Side-chain swaps in a nanobody against thioredoxin

The target, a thioredoxin from Mortierellaceae: MSPARSFQSSARFLNGQVHDASDDTFQKLISVKETVIVDFHANWCRPCHMLDPIIRDAVKSTSGTTLVRVDVDECPKTAAKYSIASIPAVFALKNGDVAGKFVGALPKNAVKEFVESHATKA

The starting binder, a nanobody: EVQLVESGGGLVQPGGSLTLSCAASGSTSSIISMAWYRQAPGKKRELVAEISIDGSTTYMDSVKGRFTISRDNAKNSVYLQMNSLRAEDTAVYYCAAWVRRGRGMLDIHWGQGTLVTVSS

The site comprised the target's strand residues F91 and D97 to V103, with helical residues from A110 to H118 beside them. The binder's CDR3 loop lay along the strand, making backbone hydrogen bonds to target A99 and K101. Numbering is sequential along each chain rather than by an antibody scheme, and every swap was in the binder. All structures and outcomes here were computed, and none was tested experimentally.

1. The swap of I to Q at position 108 replaced a CDR3 residue that rested against target V98 and A99 and shared a backbone hydrogen bond with A99. Predicted binding suffered badly, and the start remained the running best. No reliable pose emerged, but a polar amide probably suited this nonpolar patch poorly.

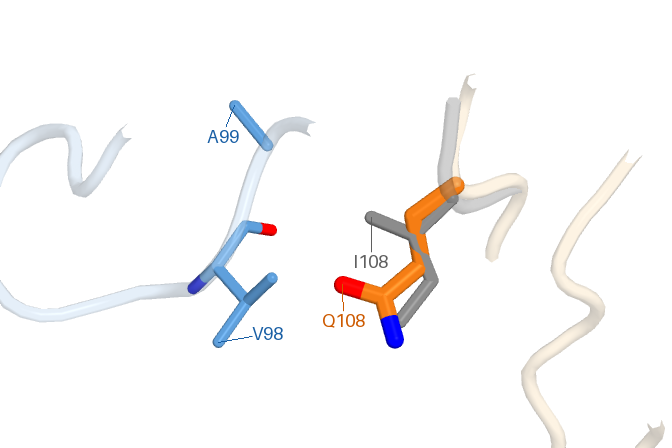
I to Q at position 108 beside target V98 and A99, with the old side chain gray, the new one orange and target residues blue. Dashes in these pictures mark polar contacts in a single prediction; the discussion ignores those that don't recur across predictions.

2. This variant combined D to G at position 54, a CDR2 site without steady target contact, and R to Y at position 103, where the CDR3 arginine formed a salt bridge with target E113. It showed a predicted gain in affinity and became the running best. Y103 lay against target A110, and binder M105 picked up target F102. Added packing may have outweighed the lost charge pair, though neither swap was tested alone.

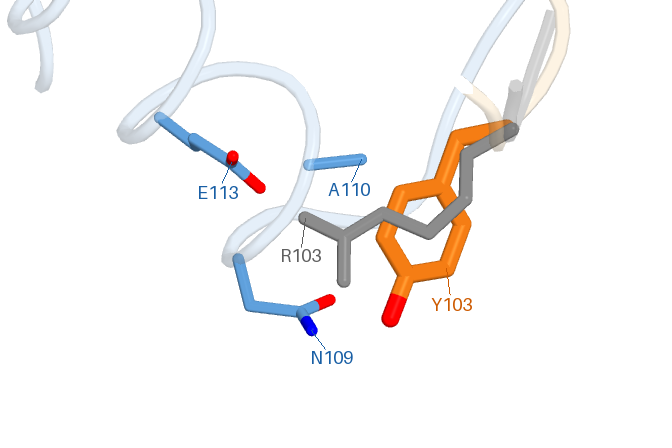
R to Y at position 103, with target N109, A110 and E113.

3. The swap of I to W at position 108 altered the residue packed and backbone-bonded to target A99. Set against the running best, this was a far weaker predicted binder. It could not be placed reliably; the indole was perhaps too bulky, despite being hydrophobic.

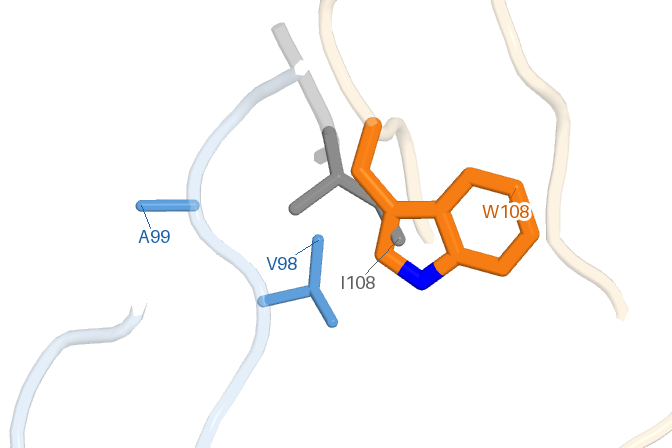
I to W at position 108, with target V98 and A99.

4. R to G at position 101 came with D to E at position 107, both in CDR3. The arginine had hydrogen-bonded to target S117 and H118, and the aspartate to H118. Much weaker binding was predicted, with no dependable pose. Both swaps could have disturbed the polar links to the helix, so neither could be singled out.

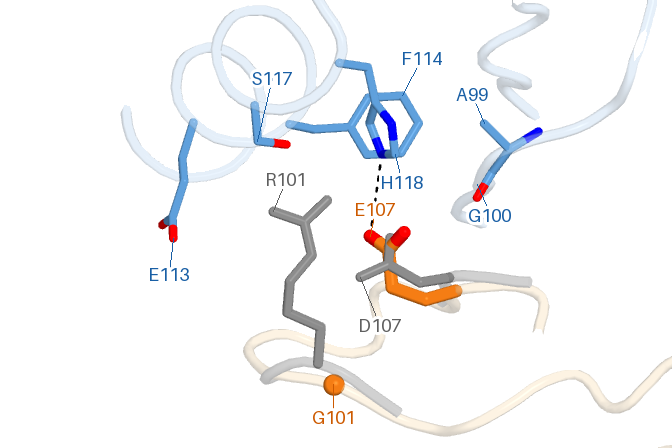
R to G at position 101 and D to E at position 107, with target residues including S117 and H118.

5. D to L at position 107 changed only the aspartate that bonded to target H118. Modelled binding suffered severely, and the binder's placement was uncertain. A leucine side chain cannot hydrogen-bond, which plausibly contributed.

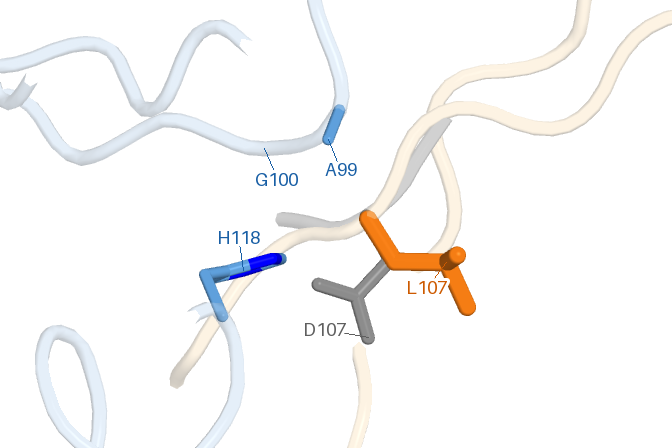
D to L at position 107, with target A99, G100 and H118.

6. R to N at position 101 accompanied I to V at position 108; the former residue had reached target S117 and H118, the latter target A99. Computed affinity showed a large loss, and no trustworthy pose was found. Both side chains became shorter, and either may have fallen short of its partners.

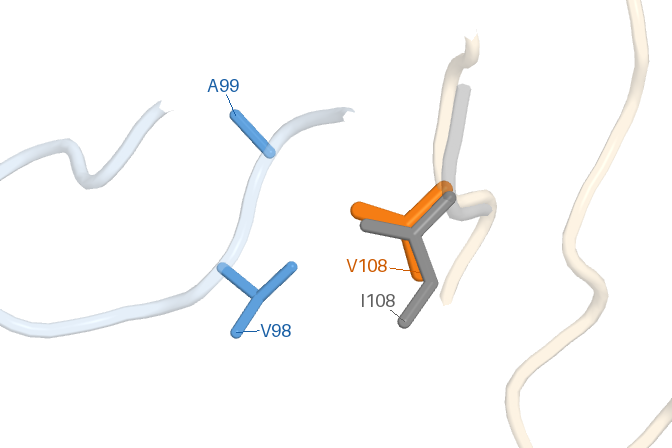
I to V at position 108, with target V98 and A99.

7. M to V at position 105 replaced a CDR3 residue nestled against target F102 and F114. The variant was a much weaker predicted binder than the running best. Its contacts were unresolved, but short, branched valine probably could not fit against aromatic rings as flexible methionine did.

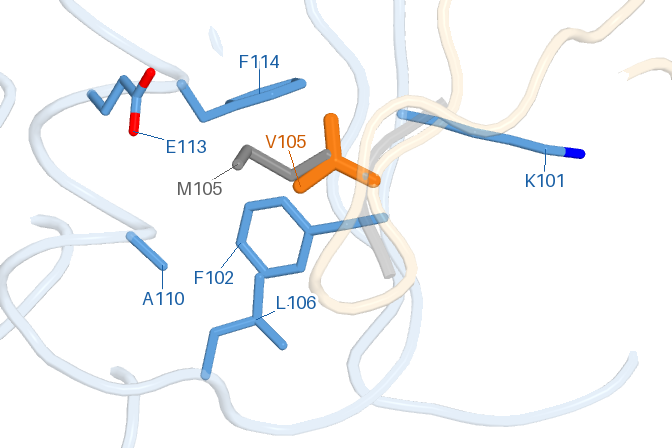
M to V at position 105, with target residues including F102, A110 and F114.

8. D to S at position 107 put a small hydroxyl in place of the carboxylate bonded to target H118. Binding was expected to be weaker than that of the running best. S107 only grazed target A99 and G100, and the pose shifted: binder R101 lost target S117 and H118, and binder M105 lost target F102. The aspartate seemed to help position the surrounding loop.

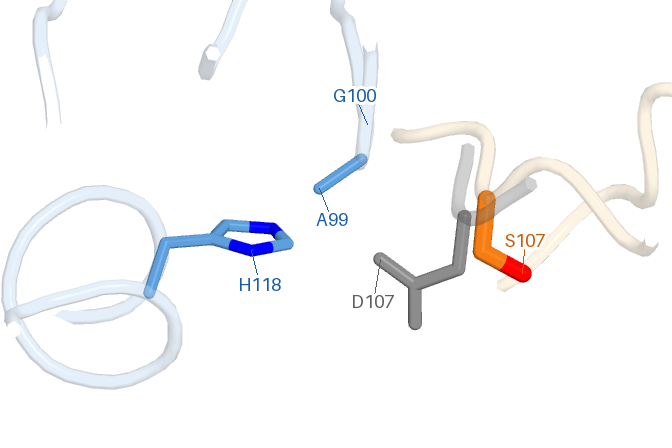
D to S at position 107, with target A99, G100 and H118.

9. Y to F at position 103 was paired with M to N at position 105. The tyrosine had leaned on target A110, the methionine on target F102 and F114. Predicted binding suffered greatly, leaving no credible pose. A polar asparagine beside aromatic rings was a plausible cause, although the missing tyrosine hydroxyl could also have mattered.

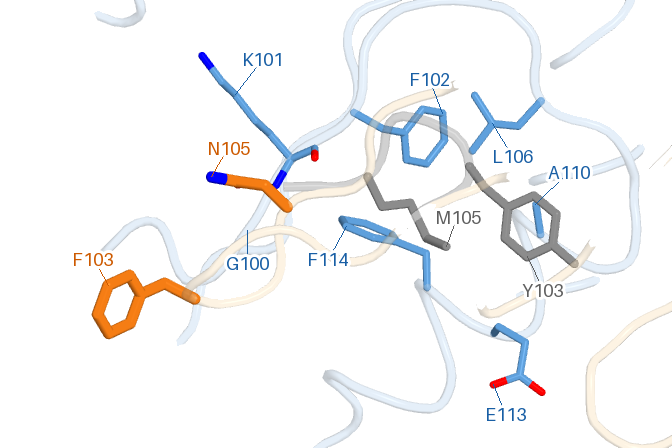
Y to F at position 103 and M to N at position 105, with target residues including F102, A110 and F114.

10. W to Y at position 98 joined D to G at position 107. The CDR3 tryptophan had covered target V98, G100 and K101, while the aspartate bonded to target H118. The binder showed a steep loss in predicted affinity. With its pose unsettled, the smaller ring and the lost carboxylate both remained possible causes.

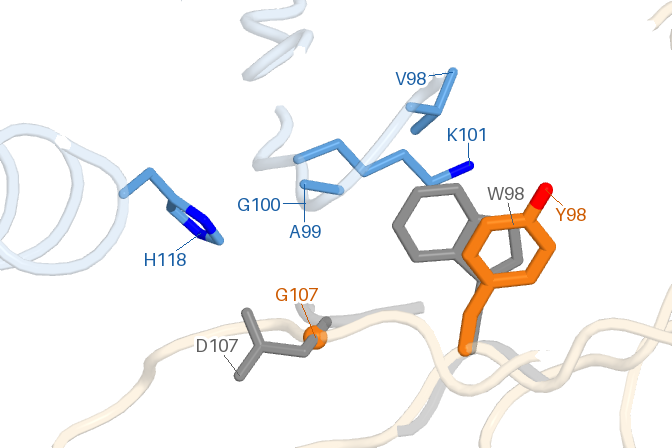
W to Y at position 98 and D to G at position 107, with target V98 to K101 and H118.

11. G to Q at position 104 added a side chain where CDR3 brushed target K101 and F102. Against the running best, this was a weaker modelled binder. Q104 also skimmed target V103, and binder K44 met target Q27. These contacts did not explain the loss; the loop may have needed glycine's backbone freedom.

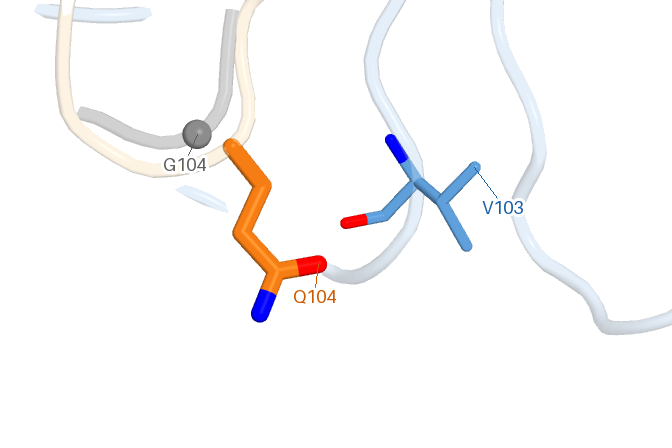
G to Q at position 104, with target V103.

12. W to A at position 98 and I to V at position 108 trimmed two residues that together spanned target V98 to K101. Far weaker binding was predicted, without a reliable placement. Reduced nonpolar coverage of the strand was the likely reason, with each swap's share unknown.

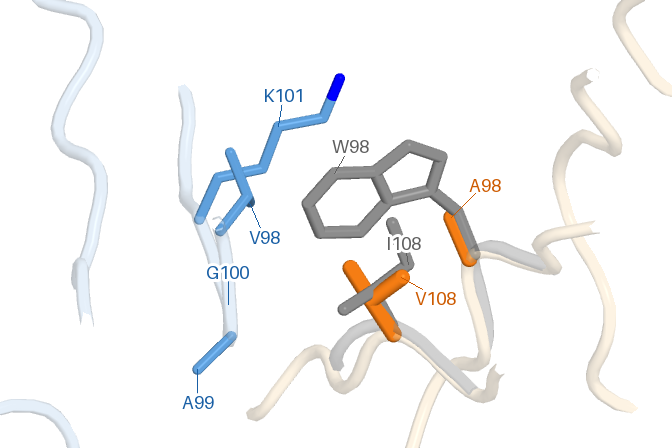
W to A at position 98 and I to V at position 108, with target V98 to K101.

13. I to T at position 32 changed a CDR1 residue with no lasting target contact. Predicted binding improved greatly, making this the running best. T32 also stayed off the target, while binder R45 gained a salt bridge to target D97 and binder M105 lost target F102. The effect was presumably indirect, perhaps through loop shape.

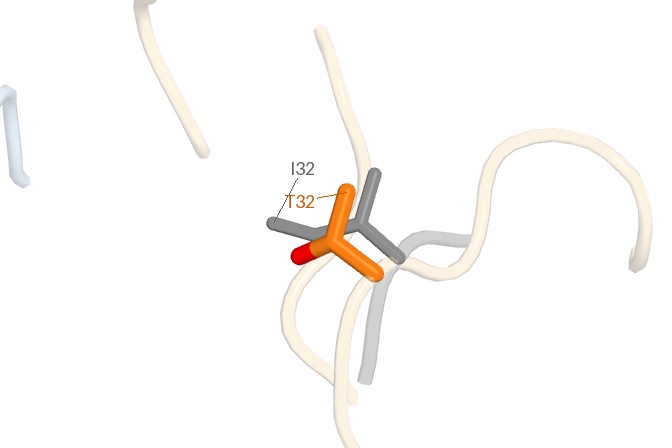
I to T at position 32, with no target residue near enough to draw.

14. Y to N at position 103 came with L to Q at position 106. The tyrosine by then only grazed target L106, A110 and E113; the binder's leucine packed against target K101 and bonded to its backbone. Computed affinity showed a gain, and both swaps entered the running best. N103 hydrogen-bonded to target E113, binder M105 also packed against E113, and Q106 kept the leucine's contacts. Polar groups may have suited these charged neighbours, though the credit could not be divided.

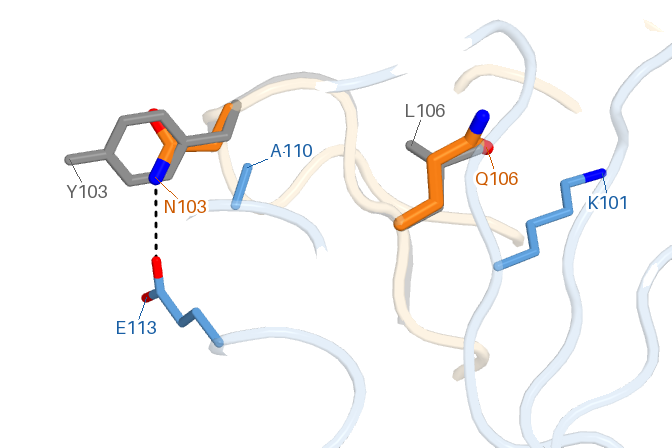
Y to N at position 103 and L to Q at position 106, with target K101, A110 and E113.

15. T to Q at position 58 lengthened a CDR2 residue hydrogen-bonded to target S83. The variant was a roughly equivalent predicted binder, so the running best stood. Q58 made only glancing contact with target S83, suggesting that the hydrogen bond contributed little.

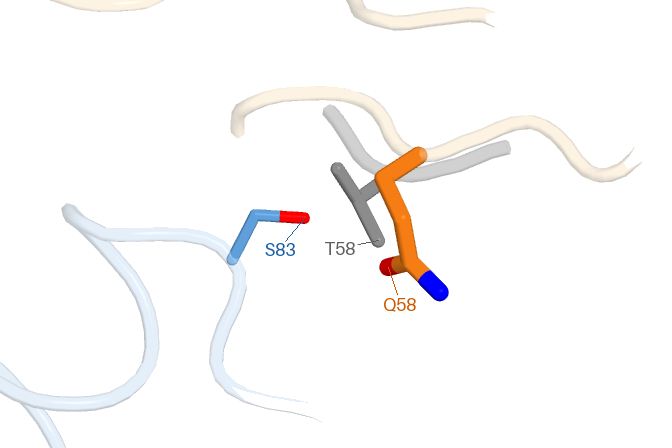
T to Q at position 58, with target S83.

16. W to V at position 98 was combined with Q to L at position 106. The tryptophan had lain across target F91 and V98 to K101, and the glutamine was packed and backbone-bonded to target K101. Binding was expected to be far weaker than that of the running best, and no firm pose emerged. Since earlier designs tolerated that leucine, suspicion fell on losing the tryptophan, though this was not isolated.

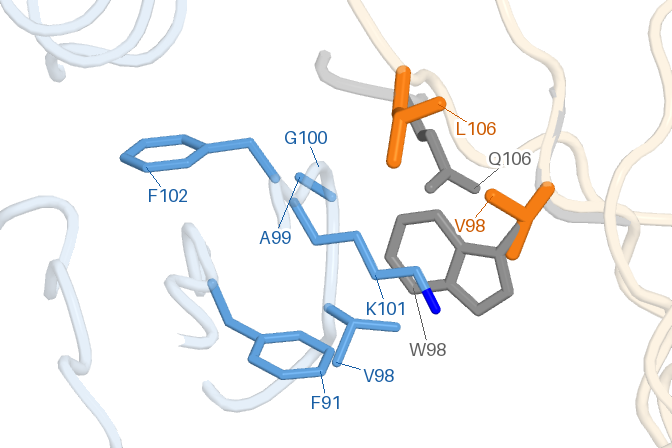
W to V at position 98 and Q to L at position 106, with target F91 and V98 to F102.

The best design overall was variant 14: EVQLVESGGGLVQPGGSLTLSCAASGSTSSITSMAWYRQAPGKKRELVAEISIGGSTTYMDSVKGRFTISRDNAKNSVYLQMNSLRAEDTAVYYCAAWVRRGNGMQDIHWGQGTLVTVSS

It carried T32, G54, N103 and Q106, and its predicted binding was far stronger than the start's, with a confidently modelled interface.

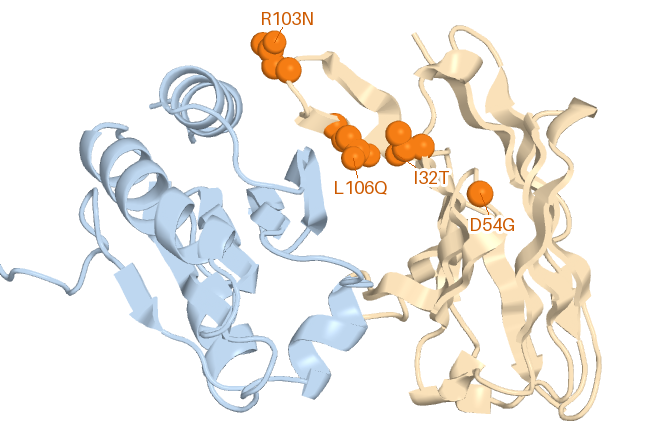
The final complex, with the target pale blue, the binder pale orange and side chains differing from the start as orange spheres.

Against this target, the predictions favored a CDR3 paired with the strand through the backbones of binder positions 106 and 108. They favored nonpolar cover around target V98: a large aromatic at binder position 98 and isoleucine at 108, supported by framework Y37 and W110, with R45 pairing with target D97. Toward the helix, they favored a flexible hydrophobe at binder position 105 and polar partners: R101 and D107 for the target's S117 and H118 region, and N103 for target E113. Binder G104 and T32 were also preferred, despite little or no direct contact. The swaps to avoid, on these predictions, were a polar or oversized residue at 108, valine at 105, replacement of D107 or G104 and, judging only from paired swaps, a smaller side chain at 98 or 101.